# Reshaping a minibinder against the phage PhiH1 repressor

The target was the phage PhiH1 repressor protein from Halalkalicoccus, possibly a single domain of it.

Target sequence: MSDGLLSRLVRGGFREQQARLRIDWMTHTDERVMEQLVEGPMRPAEIATSLEKSEEYVADRCRQLAIRDLLEREGGEYRLAERGRAYLSGELDPEELAD

Starting binder sequence: PPFTFDELKRLHAELLPRARGDLMAAYLLKAVWKQWLDFARRPGVSPEERAAAKRYAEEAGKRVSEVLP

Co-folded model of the target and the binder:
Amino acid sequence: MSDGLLSRLVRGGFREQQARLRIDWMTHTDERVMEQLVEGPMRPAEIATSLEKSEEYVADRCRQLAIRDLLEREGGEYRLAERGRAYLSGELDPEELAD
Amino acid sequence: PPFTFDELKRLHAELLPRARGDLMAAYLLKAVWKQWLDFARRPGVSPEERAAAKRYAEEAGKRVSEVLP
């Protein structure tokens, strides 16, 4: 493996991970939930199947993300809110999400 | 410049096995996970490459979930 590929990845990956460390309540599963919702709304059961996580756990994460306006609930489904899209694109200041 | 499909495959293949015992490799694999998702969303990517990128993203994301919170 070329050191150049790893160097390019290190520079991008460390900046993104540093930002997430300031959001101590957020887990990698939360980011996976948001990424599942990029293309449209889903029920917690559907998300849980895709992520191979329990429905109860995913439903709790969806609620936590919705409290912070990263997701919006529509009946039995959740959709990615504009704030959630901004987070995934790196356009949201991590301090806005820190507790 | 964006990573090509072959570049991401090489990073993925190197980092996936290392992520189990190396925390730095796990964080780097998380970056690869994001790159696969970005790749799958690019305009002009073939349906075959998009499907493969989604499968690689799923594999990387699952591995990261096993080793990071």

Every structure and binding outcome here was predicted by computation, and none was measured.

## 1. L11M, A31F, G61S

The binder's Leu11 lay against target Met1, Leu5, Leu6 and Leu9. Its Ala31 touched Leu9, and Gly61 made a backbone hydrogen bond to target His28. Here's what these substitutions did: they raised predicted affinity greatly, and this mutant became the incumbent.

Met11 kept all its partners but Leu6, Phe31 reached target Gly12 as well as Leu9, and Ser61 hydrogen-bonded to His28. The ring plausibly buried greasy surface that alanine left open, although the three changes could not be separated.

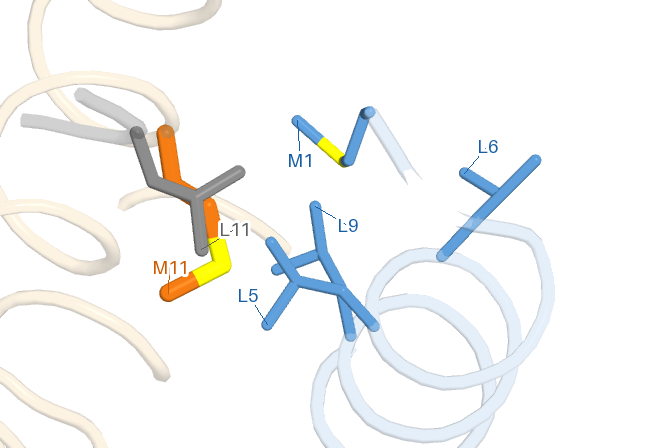
L11M beside target Met1, Leu5, Leu6 and Leu9, with the old side chain gray, the new one orange and target residues blue. In every panel, a dashed line is a polar contact in that particular model; the text follows the consensus of the predictions, so the two can differ.

## 2. F31W, L37I

Binder Phe31 rested on target Leu9 and Gly12, and Leu37 on target Glu35. Bottom line on this pair: poorer predicted binding, so the incumbent stayed.

Trp31 added target Arg8, while Ile37 only grazed Glu35. Perhaps the larger ring fitted less well, or branched isoleucine lacked leucine's reach.

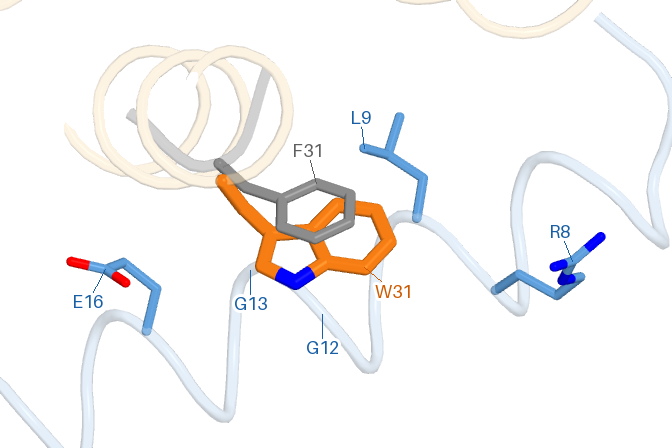
F31W with target Arg8, Leu9, Gly12, Gly13 and Glu16.

## 3. Y27E, F31L, K34L, K62R

Binder Tyr27 touched target Glu16, Gln17 and Arg20, and Phe31 covered Leu9 and Gly12. Binder Lys34 formed salt bridges with target Glu16 and Glu31, while Lys62 had no stable partner. Honestly, this mutant looked like a big step backward in predicted binding.

The binder shifted, bringing Leu31 against target Leu9 and Leu21, and Leu34 against Arg20 and Leu21. Glu27 lost contact, and Arg62 approached the target's similarly charged Arg32. Losing two rings and the salt bridges probably outweighed the new packing.

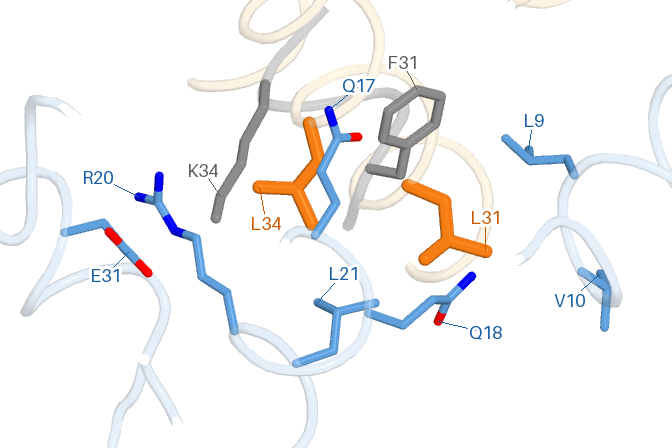
F31L and K34L with target Leu9, Gln17, Arg20, Leu21 and Glu31.

## 4. M11L, L23M, Y27N, K30I

Binder Met11 contacted target Met1, Leu5 and Leu9, Leu23 brushed Gln17, and Tyr27 spanned Glu16, Gln17 and Arg20. Binder Lys30 paired with target Glu31. When these substitutions entered the incumbent, predicted binding declined sharply.

Leu11 kept the same neighbors, but Met23, Asn27 and Ile30 made little or no contact. The lost ring and salt bridge were the likelier culprits.

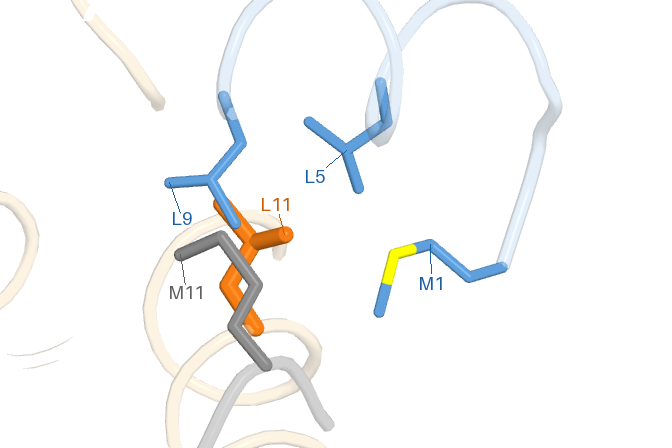
M11L with target Met1, Leu5 and Leu9.

## 5. R10K, Y27F, K62L, P69Y

Binder Arg10 grazed target Leu5, Tyr27 met Glu16, Gln17 and Arg20, and Lys62 was unengaged. Binder Pro69 shared a backbone hydrogen bond with target His28. On examination, modelled binding was greatly diminished by this set.

Lys10 reached target Met1, while Phe27 and Leu62 only skimmed Gln17 and Arg32, respectively. Tyr69 leaned on His28 without the backbone bond, and binder Arg41 lost its bridge to target Glu35. Those polar losses may have mattered, as may the missing hydroxyl at position 27.

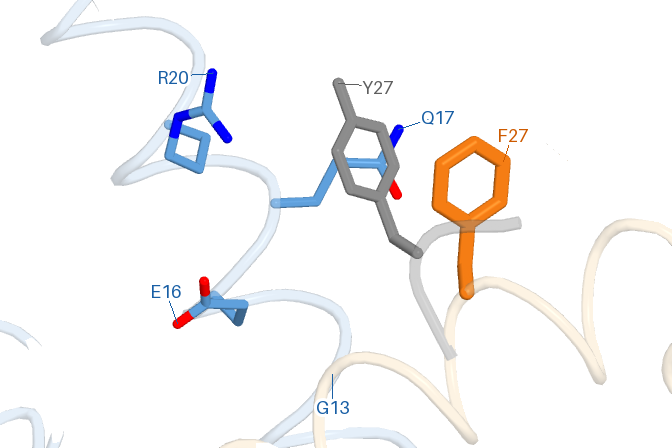
Y27F with target Gly13, Glu16, Gln17 and Arg20.

## 6. F3M, L15K, L28W, E58Q

Binder Phe3 lay on target Leu5 and Arg8, Leu15 on Leu9, and Leu28 on Leu9, Val10 and Gly13. Binder Glu58 brushed target Arg32. The verdict for this mutant was a large predicted regression from the incumbent.

The binder moved, and of the new residues only Trp28 held a contact, with target Val10. The nonpolar cover over the target's first helix had apparently come apart.

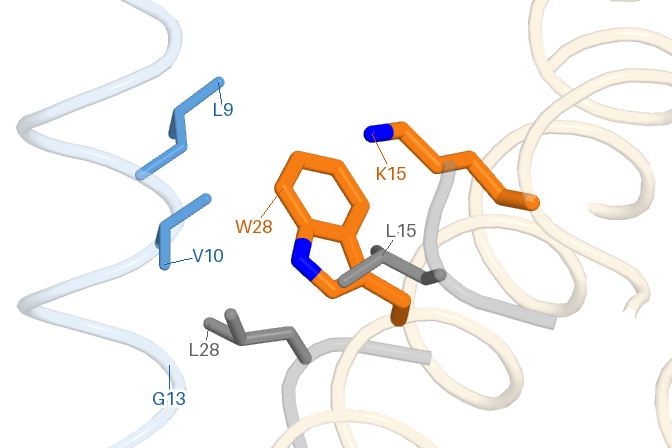
L28W and L15K with target Leu9, Val10 and Gly13.

## 7. P1E, Q35N, K54R

Binder Pro1 touched target Arg8 and hydrogen-bonded to it through the backbone. Binder Gln35 and Lys54 had no lasting contacts. Here's what this trio did: it kept predicted affinity about the same, and the incumbent stood.

Glu1 preserved the backbone bond, Asn35 stayed unengaged, and Arg54 paired with target Glu39. That salt bridge brought no evident net benefit, perhaps because exposed charges are already well served by water.

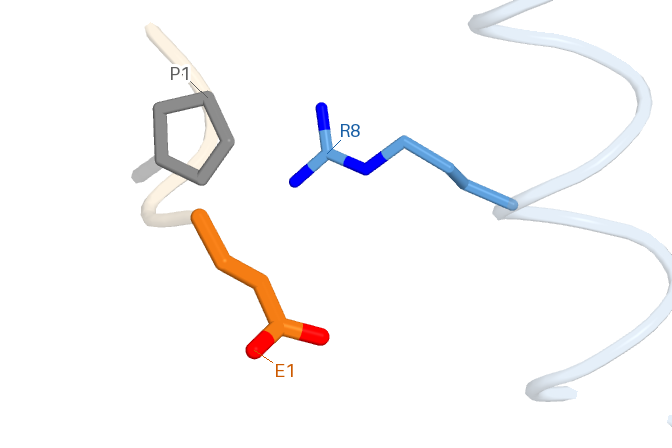
P1E beside target Arg8.

## 8. R10P, Y27L, L28V

Binder Arg10 skimmed target Leu5, Tyr27 touched Glu16, Gln17 and Arg20, and Leu28 covered Leu9, Val10 and Gly13. Bottom line on these substitutions: poorer predicted binding.

The binder settled differently, with Leu27 and Val28 meeting target Phe14, Val28 retaining Leu9, and Pro10 brushing Arg8. Proline cannot donate a helical hydrogen bond, so it may have disturbed the binder's first helix while the smaller side chains loosened the fit.

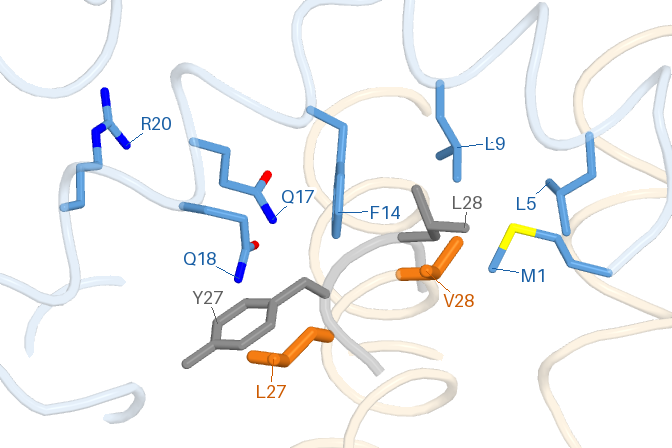
Y27L and L28V with target Leu9, Phe14, Gln17 and Arg20.

## 9. R10E, M11L, F31Y

Binder Arg10 lightly touched target Leu5, Met11 sat among Met1, Leu5 and Leu9, and Phe31 lay over Leu9 and Gly12. Honestly, the prediction made this mutant look like a long step backward.

Glu10 met target Met1 and Leu5, Leu11 kept its neighbors, and Tyr31 added Gly13 and Glu16. The contacts did not readily explain the loss, though a charge and a hydroxyl near greasy surface could have been costly.

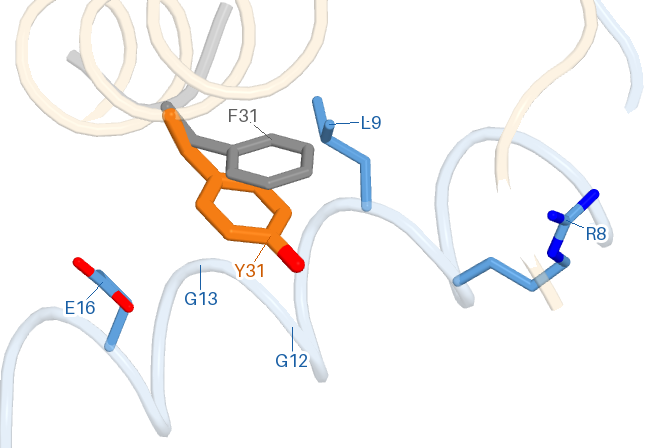
F31Y with target Arg8, Leu9, Gly12, Gly13 and Glu16.

## 10. P1L, L23Q, L37A, E58R

Binder Pro1 engaged target Arg8, and Leu37 rested on Glu35. Binder Leu23 and Glu58 grazed target Gln17 and Arg32, respectively. When these changes were introduced into the incumbent, computed binding declined.

Leu1 retained the backbone bond, Gln23 and Arg58 found no partner, and Ala37 scarcely reached Glu35. Binder Arg41 also lost a hydrogen bond to that glutamate's backbone, suggesting a loosened edge.

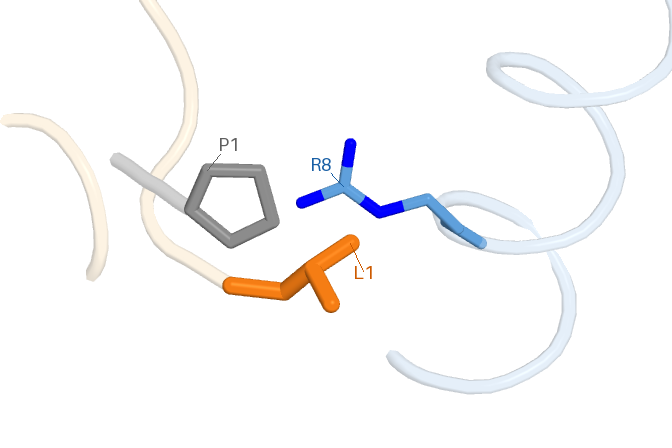
P1L beside target Arg8.

## 11. F3K, P69A

Binder Phe3 covered target Leu5 and Arg8, while Pro69 bonded to the backbone of target His28. Here, predicted binding was severely diminished by the pair.

No reliable placement emerged, so new contacts could not be read. Lysine would replace a ring with a positive charge beside target Arg8, a plausible penalty, but the alanine could also have contributed.

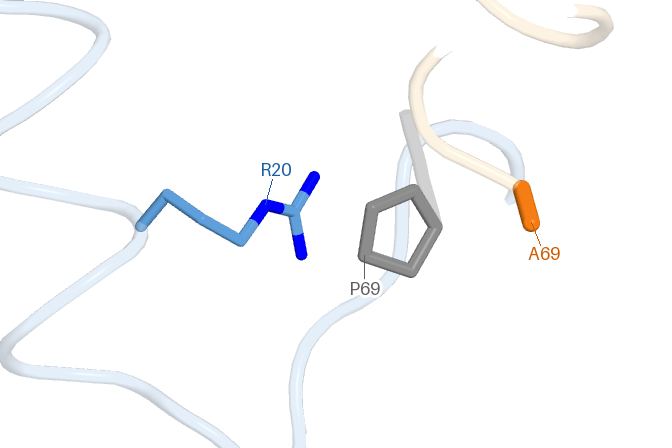
P69A, overlaid on the earlier design's pose, with target Arg20.

## 12. L15A, F31M

Binder Leu15 and Phe31 both touched target Leu9, with Phe31 also meeting Gly12. This mutant went down as a major predicted regression from the incumbent.

Ala15 lost contact, while Met31 lay against target Leu9, Val10 and Gly13. A shortened side chain and a flexible substitute for the ring probably enclosed Leu9 less snugly.

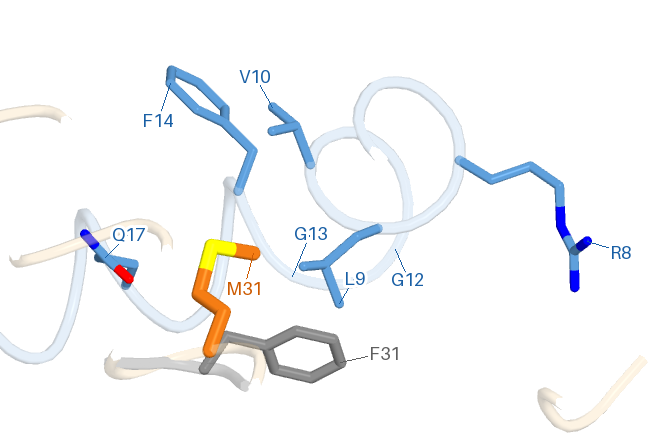
F31M with target Leu9, Val10, Gly12 and Gly13.

## 13. K34Y, Q35N

Binder Lys34 bridged to target Glu16 and Glu31, whereas Gln35 had no steady partner. Here's what the pair did: it raised predicted affinity, and both substitutions entered the incumbent.

The binder repositioned. Tyr34 nestled against target Phe14, Gln17, Arg20 and Glu31, hydrogen-bonding to the last. Asn35 touched target Gly13 and Phe14 and hydrogen-bonded to Gln17 and the Phe14 backbone. Tyrosine's ring and hydroxyl seemed suited to this mixed surface. Asn35 had made no contact in mutant 7, so its new role probably depended on Tyr34 and the shift.

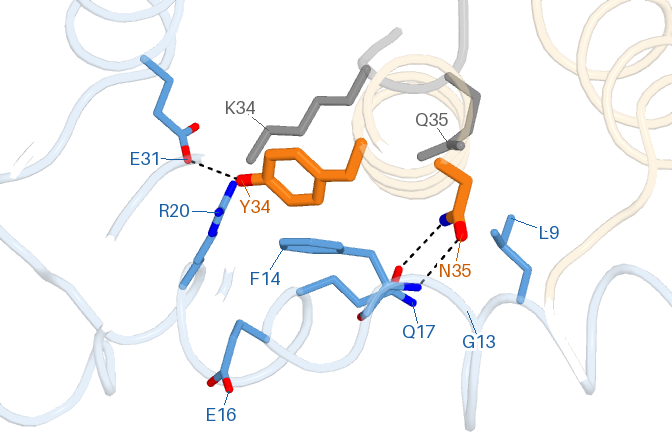
K34Y and Q35N with target Gly13, Phe14, Glu16, Gln17, Arg20 and Glu31.

## 14. F3Y, R18Y, Y34D

Binder Phe3 now spanned target Leu5, Arg8, Leu9 and Gly13, and Arg18 brushed Leu6. Binder Tyr34 met target Phe14, Gln17, Arg20 and Glu31. Bottom line on this mutant: much poorer predicted binding.

Tyr3 kept only Leu5 and Arg8, and Tyr18 was unengaged. Asp34 gave up the ring's contacts and sat near target Glu16, where like charges probably repelled.

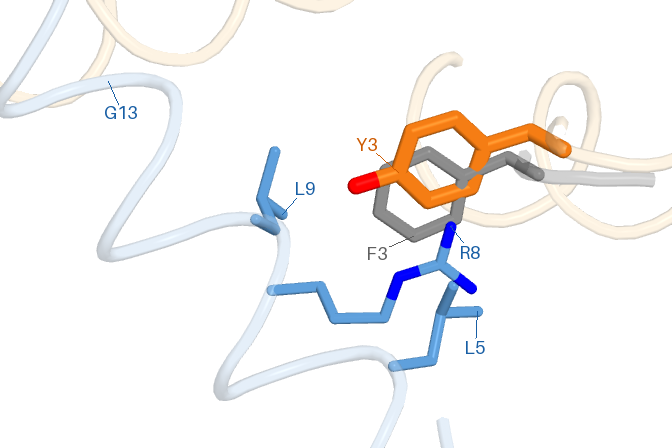
F3Y with target Leu5, Arg8, Leu9 and Gly13.

## 15. M11L, F31A, P69Q

Binder Met11 touched target Met1, Leu5, Leu6 and Leu9, and Phe31 now reached Leu9, Gln17, Gln18 and Leu21. Binder Pro69 made backbone bonds to target His28 and Thr29. Honestly, this mutant looked like a serious setback for predicted binding.

Leu11 kept its partners, Gln69 lost the Thr29 bond, and Ala31 touched only target Leu9 and Gly13. The space vacated by the ring was the likeliest cause.

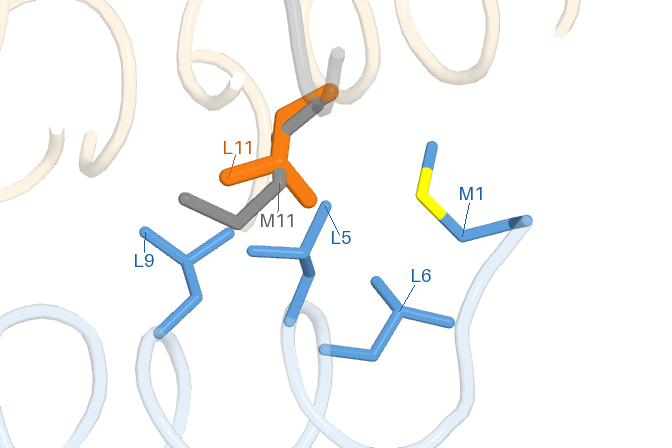
M11L with target Met1, Leu5, Leu6 and Leu9.

## 16. E14N, L15K, L28K, L37F

Binder Glu14 touched target Met1, Leu15 skimmed Leu6 and Leu9, Leu28 lay on Leu9, and Leu37 on Glu35. When these substitutions went into the incumbent, expected binding fell steeply.

The complex could not be modelled with confidence. Two lysines facing the target's leucines would be expensive to bury, which offered one explanation.

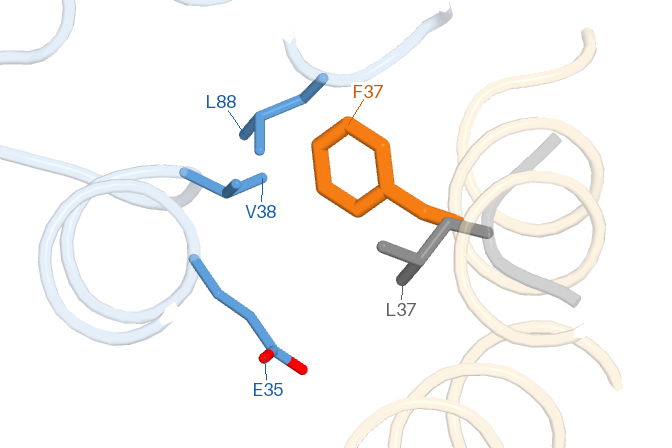
L37F with target Glu35, Val38 and Leu88.

## 17. R10E, K30R, F31M, D38P

Binder Arg10 touched target Leu5, and Lys30 bonded to His28 and Glu31. Binder Phe31 contacted target Leu9, Gln17, Gln18 and Leu21, while Asp38 met Phe14. In this case, predicted binding was heavily diminished.

The binder's placement was too uncertain to interpret. Proline within its second helix and removal of the central ring were both reasonable suspects.

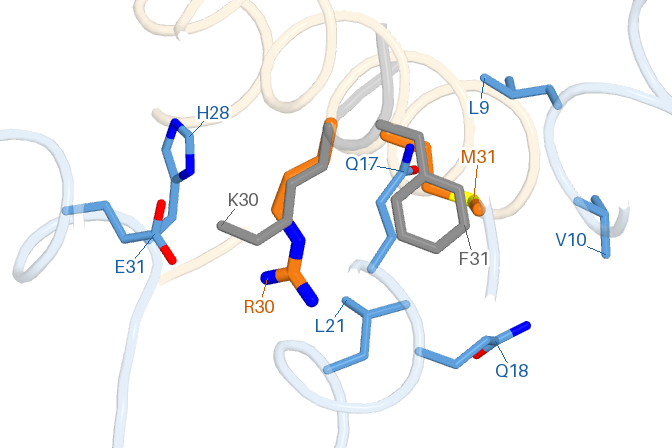
F31M and K30R with target Leu9, Gln17, Gln18, Leu21, His28 and Glu31.

## 18. P2E, R20E, A26L, E66R

Binder Pro2 grazed target Arg8, and the binder's Arg20, Ala26 and Glu66 had no stable target contacts. The result was a predicted improvement on the incumbent, and all four substitutions were kept.

None gained a firm contact. Elsewhere, binder Leu68 settled against target His28, and Pro1 lost its bond to Arg8. The contacts left the gain largely unexplained; effects on the binder's fold or charge distribution were possible.

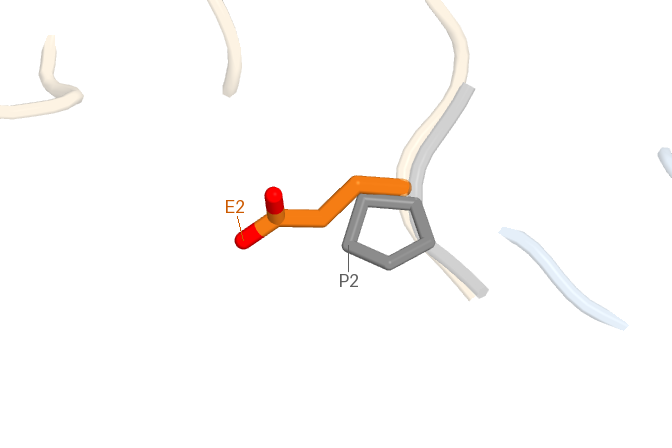
P2E, with no target residue close enough to be drawn.

## 19. E14Q, K30E, R41L

Binder Glu14 touched target Met1, Lys30 bonded to His28 and Glu31, and Arg41 paired with target Glu35. Here's what these substitutions did: they lowered predicted affinity drastically, leaving the incumbent in place.

No dependable arrangement was found. Both salt bridges had lost their positive partner, and Glu30 would presumably have repelled target Glu31.

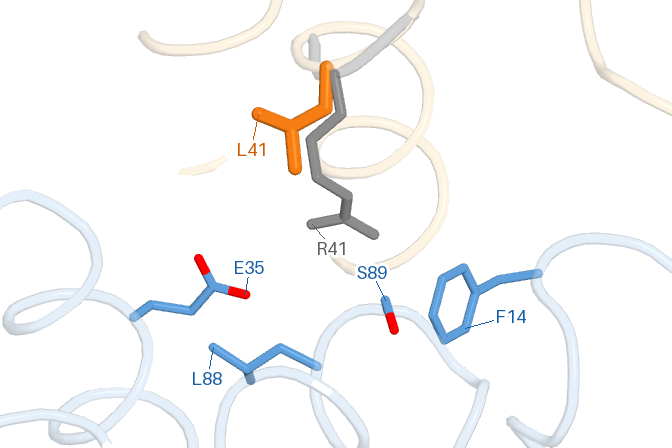
R41L, overlaid on the earlier design's pose, with target Phe14, Glu35, Leu88 and Ser89.

## What the target wanted

Mutant 18 was the best overall, with a confidently modelled interface and far better predicted binding than the start. It carried P2E, L11M, R20E, A26L, A31F, K34Y, Q35N, G61S and E66R.

Final binder sequence: PEFTFDELKRMHAELLPRAEGDLMALYLLKFVWYNWLDFARRPGVSPEERAAAKRYAEEASKRVSRVLP

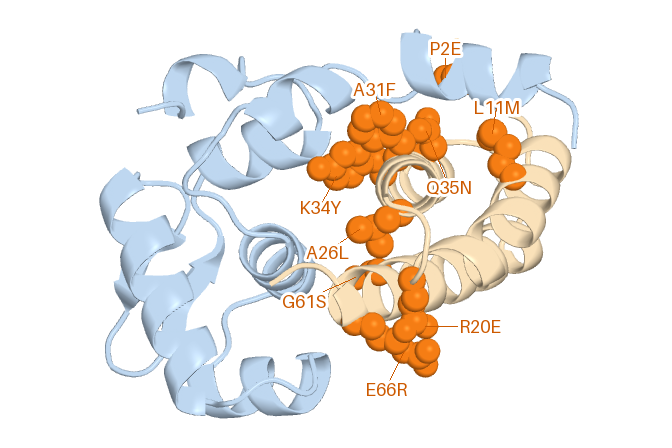
The final complex, with the target pale blue, the binder pale orange and side chains that differ from the start as orange spheres.

Because substitutions came in groups, each preference remained an inference. The predictions favored nonpolar cover around target Leu5, Leu6 and Leu9, supplied by binder Phe3, Met11, Leu15, Leu28, Phe31 and Val32. Every mutant that replaced Phe31 fared worse, as did every one that replaced binder Tyr27, which finally rested on target Leu21.

Around target Phe14 and Gln17, they favored binder Tyr34 with Asn35, combining a ring with hydrogen bonds. Target Glu31 and Glu35 were matched by positive binder Lys30 and Arg41, with Trp33 and Leu37 packed alongside. Near target His28 and Arg32, the favored design used small hydroxyl side chains at binder positions 61 and 65 and backbone bonds from Pro69.

The predictions argued against charges on the binder's greasy face, acids at its positions 30 and 34, prolines inside its helices, and trimming the side chains around target Leu9.